Shaping a minibinder against a Corallococcus iron-sulfur cluster assembly accessory protein

The target, this accessory protein or possibly one domain of it, has the sequence: MRKFHAAAVGADEMQDINTYAVVLAERHDGAGMRLEIQKSLSFDDQDRVGGMDTYCLCTESGACHYGGVTRWMVGESSIEVLLDARASSALGVDGGFQVEVSGQYLPILREALQRLLGT

The starting binder, 64 residues long, is: MKSIKEVKTKEEAKELLKELAEEVETEEEMREIQSEFIEFFLELDDIRGRSRVTAEFRAWKRRR

In silico complex, binder last:
């Protein structure tokens, strides 16, 4: 499990590039540990053929992987994202992420994760 | 062609990134641009700027 405390949390809808993103970062400037989840606002046939018709997980190293979340939850002071073996390997983490956050971010994260990871 | 070295604001960086992404043809070139813009946004203390760089890279790959 990759574990860190996110001092900065943000969600951003970038309509001009067809993307919704949430970021959890250990530091306000974006240095340090980082979990980013992005998803296109709309998908086309090219996205479906290329396997890009789902969310994408990205880390501070620049590694990215489409799909692979097996379970996620929002706790009272943290979020948890568990990964399948391919996603874990591609992202360089052991099993997933456990990110501690201030309680003020939980409503934003619950909404964002439902939008990005919900079915 | 403009350079990231001439850019002073995140708004200028966002526009330049879009312009370069439209002109770059190889993944190698695009990764170099990605690296340069990630560094630029770190210097501005802007965690959302890096999210923009990721989104532009994904959009670029989609068009290829």
């Amino acid at each position: 499990m990759r574990k860190f405390h996110a001092a900065a949390v943000g969600a951003d809808e970038m309509q001009d590039i067809n993307t919704y993103a949430v970021v959890l970062a250990e530091r306000h400037d974006g240095a340090g540990m980082r979990l980013e989840i992005q998803k296109s606002l709309s998908f086309d046939d090219q996205d479906r053929v290329g396997g890009m018709d789902t969310y994408c997980l990205c880390t501070e190293s620049g590694a990215c992987h489409y799909g692979g979340v097996t379970r996620w939850m929002v706790g009272e002071s943290s979020i948890e994202v568990l990964l399948d073996a391919r996603a874990s390997s591609a992202l360089g983490v052991d099993g997933g992420f456990q990110v501690e956050v201030s309680g003020q971010y939980l409503p934003i994260l619950r909404e964002a994760l439902q939008r990005l990871l919900g079915t | 062609m403009k350079s990231i070295k001439e850019v002073k604001t995140k708004e200028e960086a966002k526009e330049l990134l879009k312009e370069l992404a439209e002109e770059v043809e190889t993944e190698e070139e695009m990764r170099e641009i990605q690296s340069e813009f990630i560094e630029f946004f770190l210097e501005l203390d802007d965690i959302r700027g890096r999210s923009r760089v990721t989104a532009e890279f994904r959009a670029w790959k989609r068009r290829r």

The site is a face of the target's strands, bordered by loops and a helix that carry the acidic Asp16, Asp29, Asp44 and Asp47. The binder lays its third helix across this face. All structures and outcomes here come from a structural model, so they are plausible predictions that no experiment has checked. Each candidate makes changes to the template, the best binder so far.

The first candidate changes aspartate 45 to valine and serine 51 to leucine, and ranks far lower. The model cannot place it reliably. Binder Ser51 hydrogen bonds to target Arg34 and Glu36, which leucine's side chain cannot do. Removing the like charge between binder Asp45 and target Asp29 does not rescue the pair.

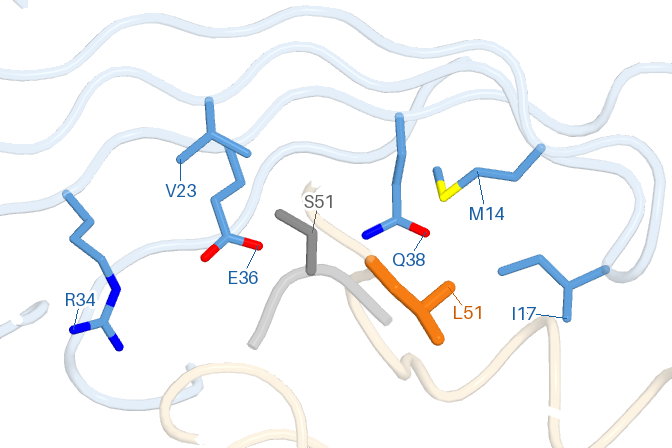
Serine 51 (gray) to leucine (orange), with target residues including Arg34, Glu36 and Gln38 in blue. Throughout, dashed lines are the polar contacts of just the one model drawn; the description keeps to bonds found in a majority of the models.

Changing isoleucine 47 to arginine and arginine 52 to tyrosine leaves the ranking about level. Binder Ile47 rests against target Ala8, Asp29 and Gly30, whereas arginine only grazes that region. Position 52 trades a salt bridge with target Asp16 for packing against Ile17. A new bridge from binder Arg48 to target Asp12 may offset the losses. The template stays.

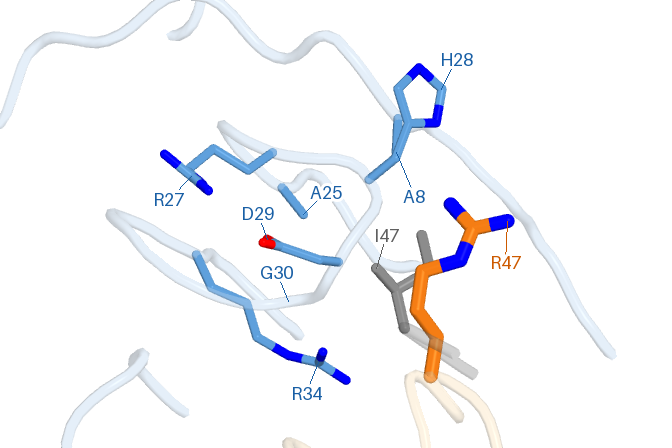
Isoleucine 47 to arginine, near target Ala8, His28 and Arg34.

With serine 51 to alanine and threonine 54 to phenylalanine, the design comes out behind in the prediction and has no dependable placement. Both original hydroxyls hydrogen bond to target Glu36. Losing them, or forcing a ring against the strands, could be responsible.

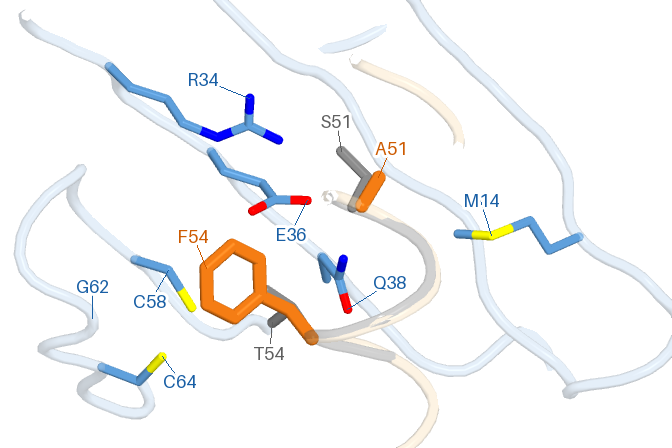
Serine 51 to alanine and threonine 54 to phenylalanine, laid onto the template's pose near target Glu36 and Gln38.

Another candidate combines lysine 18 to histidine, serine 51 to glutamate, threonine 54 to valine and alanine 55 to histidine. It ranks lower, with an uncertain pose. Binder Lys18 has no steady target contact, so suspicion falls on the third helix, where an acid now occupies a position facing target Glu36.

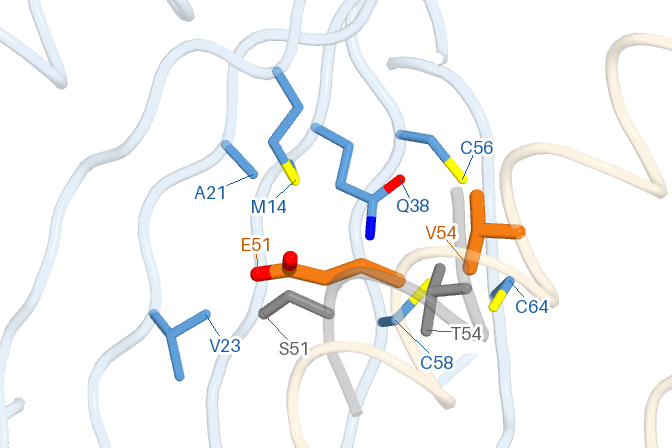
Serine 51 to glutamate and threonine 54 to valine, near target Val23, Gln38 and Cys58.

Aspartate 45 to tyrosine, alanine 55 to valine, glutamate 56 to glycine and arginine 63 to tryptophan together come out far behind. No clear docking emerges. Binder Ala55 fits against target Met14, Ile17 and Thr19, where a branched side chain may be crowded, and glycine next door may loosen the helix.

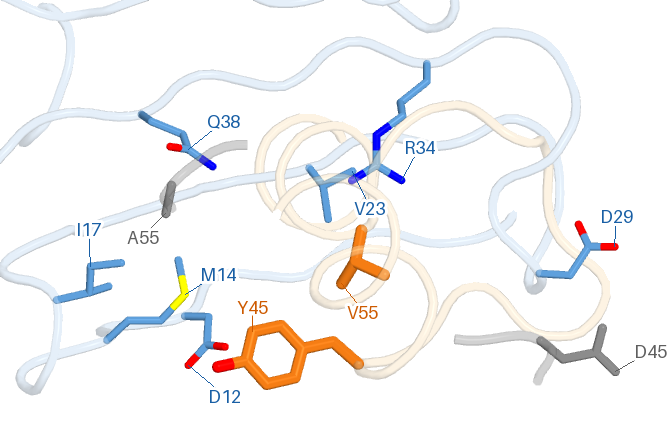
Alanine 55 to valine and aspartate 45 to tyrosine, laid onto the template's pose near target Met14, Ile17 and Asp29.

A candidate with arginine 50 to phenylalanine, alanine 55 to methionine, arginine 58 to tyrosine and arginine 62 to glutamate ranks lower. Its position on the target is unresolved. Binder Arg62 forms salt bridges with target Asp44 and Asp47, so glutamate probably turns attraction into repulsion.

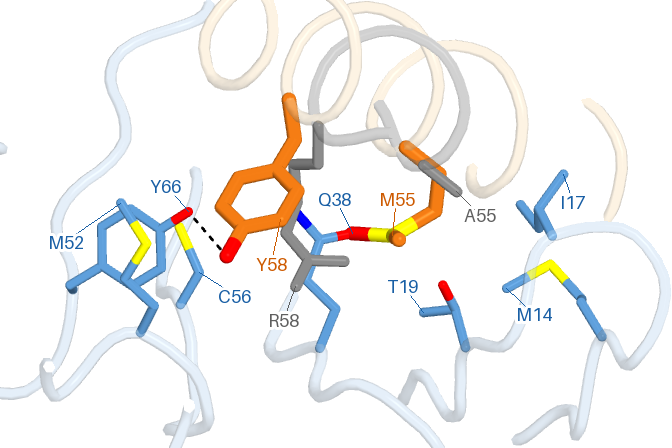
Arginine 58 to tyrosine and alanine 55 to methionine, near target Ile17, Gln38 and Tyr66.

Changing leucine 42 to isoleucine, aspartate 45 to asparagine, aspartate 46 to glutamate and arginine 64 to alanine puts the design far behind, without a trustworthy pose. Binder Leu42 lies against target Gly30 and Ala31, and the others sit at the rim. These contacts do not explain so large a drop.

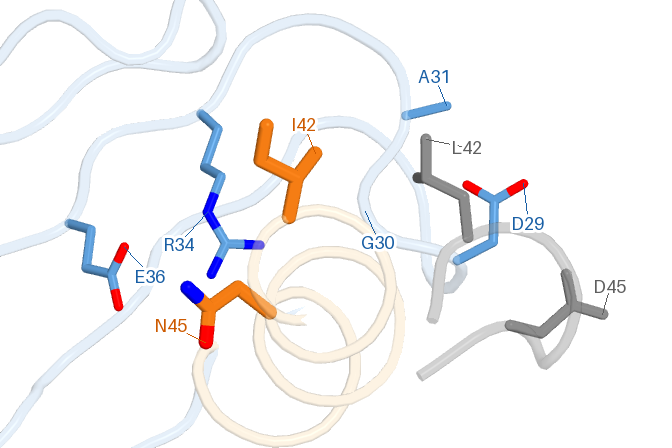
Leucine 42 to isoleucine and aspartate 45 to asparagine, laid onto the template's pose near target Asp29, Gly30 and Ala31.

Next come aspartate 45 to asparagine, isoleucine 47 to leucine, glutamate 56 to proline and arginine 58 to glutamate. The candidate ranks lower and finds no settled placement. Proline likely disrupts the third helix, and glutamate is a poor substitute for binder Arg58, which hydrogen bonds to target Gln38, Ser40 and Tyr66.

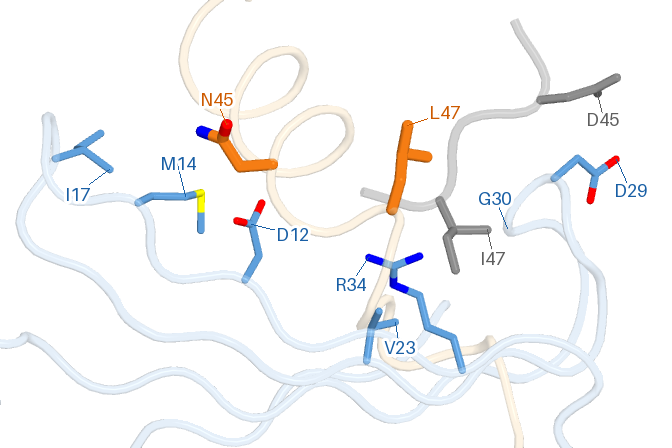
Isoleucine 47 to leucine and aspartate 45 to asparagine, laid onto the template's pose near target Asp29, Gly30 and Arg34.

Arginine 50 to aspartate, serine 51 to leucine, alanine 55 to tyrosine and arginine 58 to leucine come out behind in the prediction, with the pose in doubt. Binder positions 51 and 55 face the target a helical turn apart, so enlarging both may hold the helix off the strands.

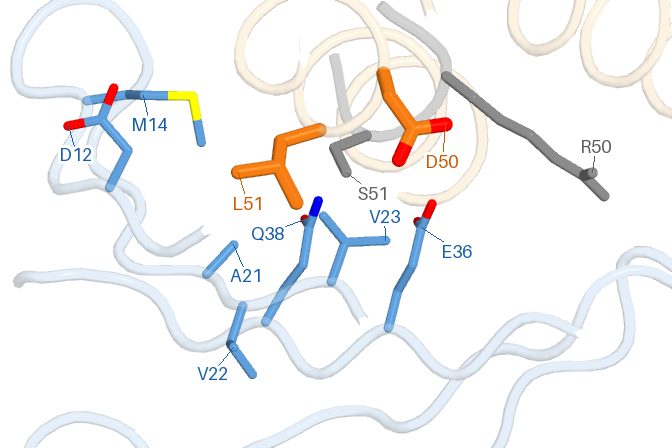
Serine 51 to leucine and arginine 50 to aspartate, near target Val23, Glu36 and Gln38.

With isoleucine 47 to phenylalanine and arginine 58 to isoleucine, the ranking is essentially unchanged. The ring spreads over target Ala8, Val9, Gly10, Val23, Ala25 and His28, a largely nonpolar patch. Binder Ile58 still touches target Gln38 and Cys56 but loses arginine's hydrogen bonds. Gain and loss may cancel, and neither change is kept.

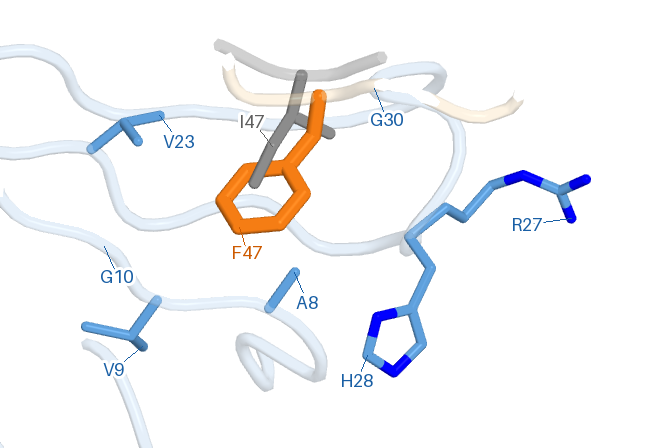
Isoleucine 47 to phenylalanine, near target Ala8, Val9, Val23 and His28.

Changing aspartate 45 to leucine and arginine 58 to methionine gives a design that ranks lower and cannot be placed with confidence. Methionine offers much of arginine's reach but cannot donate hydrogen bonds to target Gln38 or Tyr66. The loop change may also contribute.

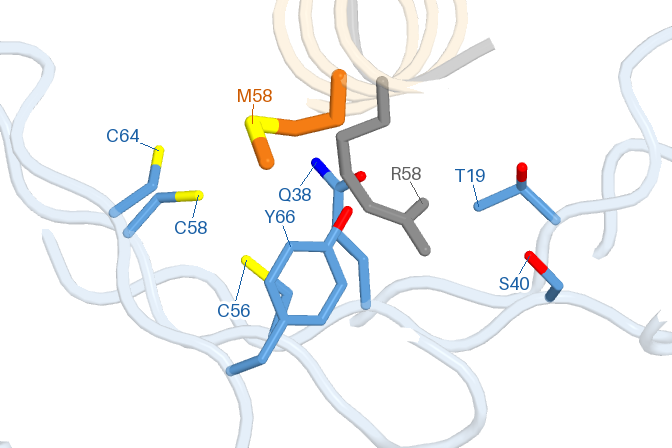
Arginine 58 to methionine, near target Gln38, Ser40 and Tyr66.

Arginine 62 to lysine, on its own, comes out far ahead in the prediction. Lysine keeps the salt bridges with target Asp44 and Asp47 and the backbone hydrogen bond with Gln46, and adds packing against target Gln46 and Met52. Elsewhere, binder Lys14 pairs with target Asp16, binder Arg31 reaches the backbone of target Gly62, and binder Asp45 draws away from target Asp29. The shorter cation may let the whole binder seat better. This becomes the template.

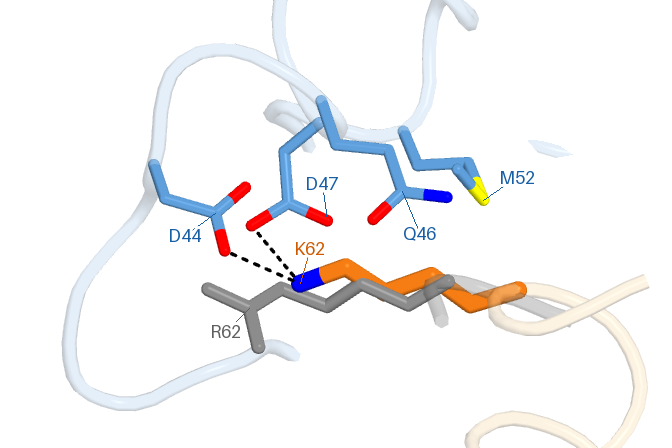
Arginine 62 to lysine, near target Asp44, Gln46, Asp47 and Met52.

On this template, serine 51 to alanine with arginine 52 to tyrosine ranks far lower. Alanine preserves the backbone hydrogen bond with target Gln38, and tyrosine lies over target Met14, Asp16 and Ile17. However, target Asp16 loses its salt bridges to binder Arg52 and Lys14, which may leave a covered charge poorly satisfied.

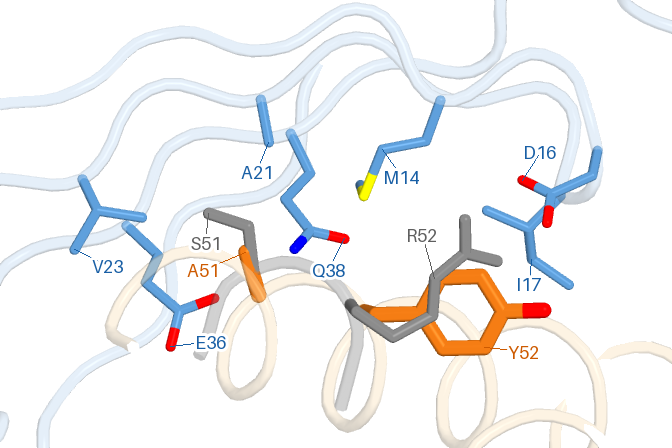
Serine 51 to alanine and arginine 52 to tyrosine, near target Met14, Asp16, Ile17 and Gln38.

Arginine 31 to asparagine, leucine 42 to lysine, arginine 52 to methionine and arginine 58 to tyrosine leave the candidate far behind, its docking unclear. The replaced arginines supply polar bonds to target Gly62, Asp16, Gln38 and Tyr66, so several anchors probably fail together.

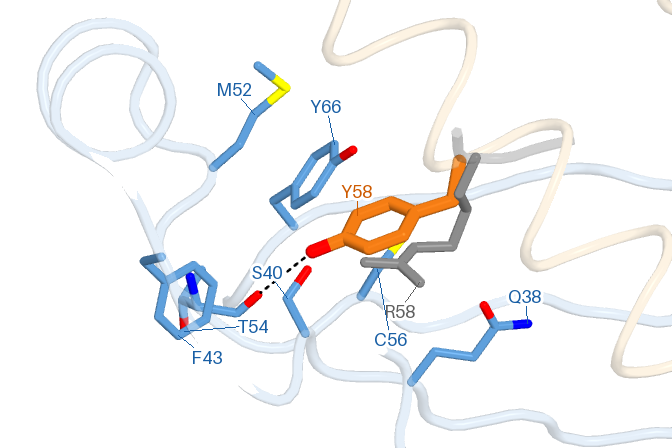
Arginine 58 to tyrosine, near target Gln38, Cys56 and Tyr66.

A candidate carrying lysine 14 to histidine, isoleucine 47 to valine, alanine 55 to isoleucine and arginine 58 to lysine ranks far lower and lacks a reliable pose. Valine offers less surface to target Ala8, Val23 and Ala25, isoleucine may crowd target Thr19, and lysine may not reproduce arginine's hydrogen bonds.

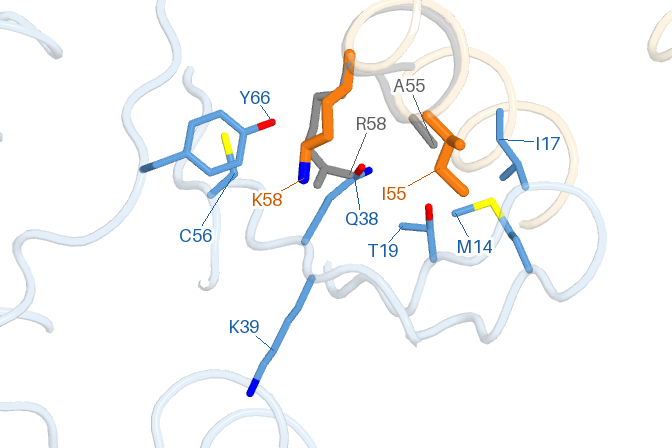
Arginine 58 to lysine and alanine 55 to isoleucine, laid onto the template's pose near target Thr19, Gln38 and Tyr66.

Leucine 42 to alanine, arginine 48 to methionine, serine 51 to alanine and arginine 52 to tyrosine together rank higher, and all enter the template. Binder Arg48 touches target Gly10 and Asp12, while methionine also reaches target Ala11, Ala21 and Val23, nonpolar surface that suits it. Binder Tyr52 now hydrogen bonds to target Asp16, and binder Ala42 keeps the contact with target Asp29. The changes at 51 and 52 rank far lower by themselves, so the rescue comes from 42, 48 or both, with the contacts suggesting methionine.

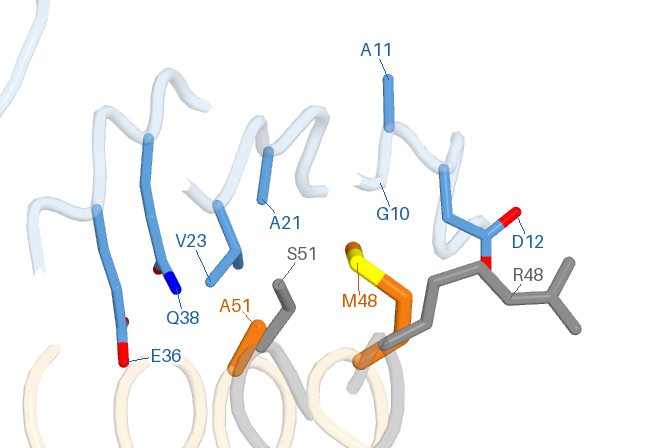
Arginine 48 to methionine and serine 51 to alanine, near target Gly10, Ala21, Val23 and Gln38.

With alanine 42 to lysine, aspartate 45 to glutamate, alanine 59 to glycine and lysine 62 to arginine, the design comes out behind. Arginine makes the same contacts as lysine here, so contacts alone do not explain the earlier preference for lysine. Binder position 45 loses touch with target His28, while glycine gives up a faint contact with target Ile17 and may soften the helix.

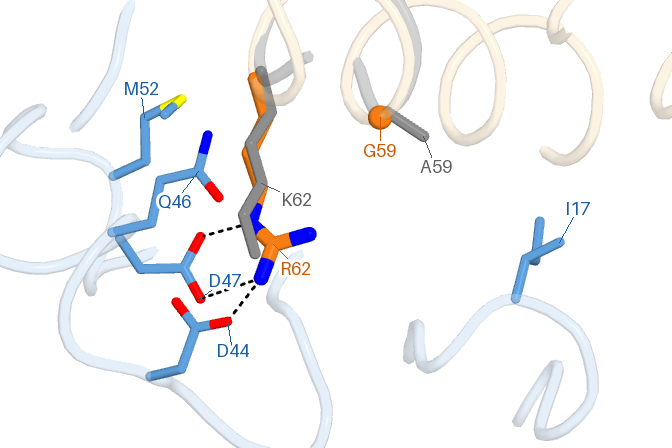
Lysine 62 to arginine and alanine 59 to glycine, near target Ile17, Asp44 and Asp47.

Changing aspartate 45 to tyrosine, methionine 48 to aspartate, threonine 54 to glycine and alanine 59 to glycine sends the ranking far lower, and no convincing complex forms. Aspartate would bring a charge onto the nonpolar patch beside target Asp12. The glycines remove the hydroxyl that bonds to target Glu36 and probably destabilize the helix.

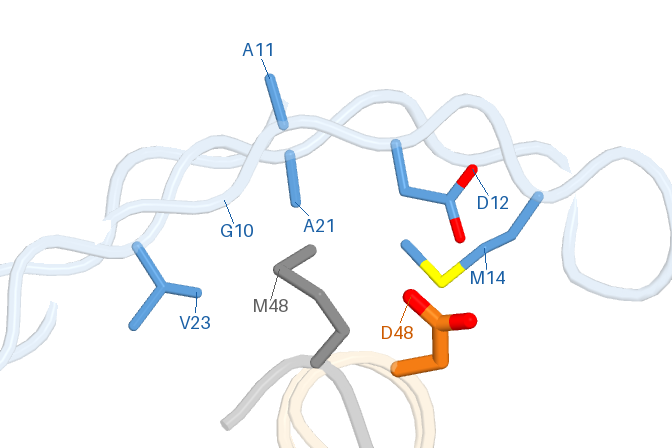
Methionine 48 to aspartate, near target Asp12, Ala21 and Val23.

Arginine 50 to glutamine with tyrosine 52 to tryptophan comes out ahead in the prediction, and both are kept. Glutamine removes a positive charge from beside target Arg34 and hydrogen bonds to the backbone of target Asp29 instead of Gly30. Tryptophan retains the packing against target Met14, Asp16 and Ile17 and the hydrogen bond to Asp16. Less repulsion, a broader ring or both may account for the gain.

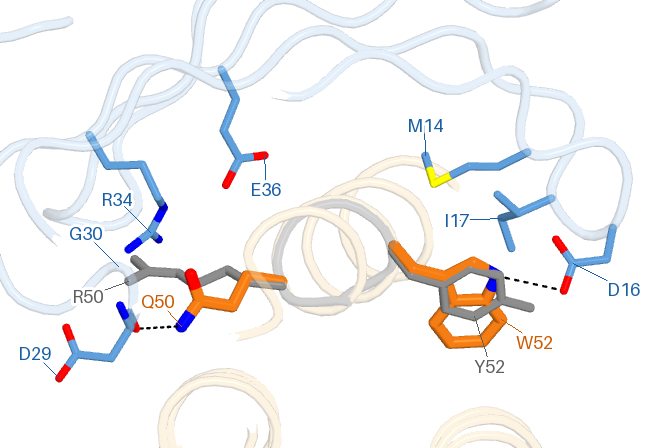
Arginine 50 to glutamine and tyrosine 52 to tryptophan, near target Met14, Asp16, Asp29 and Arg34.

This candidate is the best overall, ranking far higher than the start with a confidently predicted interface. It carries Ala42, Met48, Gln50, Ala51, Trp52 and Lys62, and its sequence is: MKSIKEVKTKEEAKELLKELAEEVETEEEMREIQSEFIEFFAELDDIMGQAWVTAEFRAWKKRR

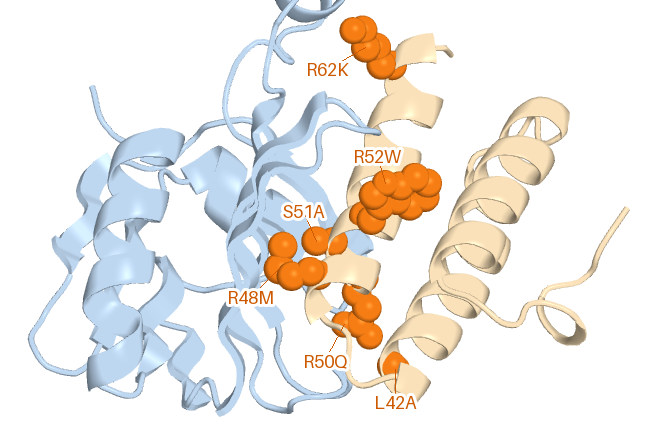
The final complex, with the target pale blue, the binder pale orange and side chains that differ from the start as orange spheres.

The predictions favor a binder whose third helix carries the interface. At one end, they favor nonpolar side chains, Ile47 and Met48, over the patch around target Ala8, Ala21 and Val23. At the other, they favor lysine at 62 between target Asp44 and Asp47, the only change whose benefit is shown in isolation.

In between, the best design has neutral glutamine at 50, small residues at 51 and 55, and an aromatic hydrogen bond donor at 52 facing target Asp16, though an aromatic there pays off only in some surroundings. Binder Thr54 supplies a hydroxyl to target Glu36, and binder Arg58 bonds to target Gln38 and Tyr66.

The predictions disfavor candidates with bulk at binder positions 51, 54 or 55, acids at 48, 51, 58 or 62, and glycine or proline within the third helix. These warnings come from combined changes, so each is an inference rather than a rule established for one position.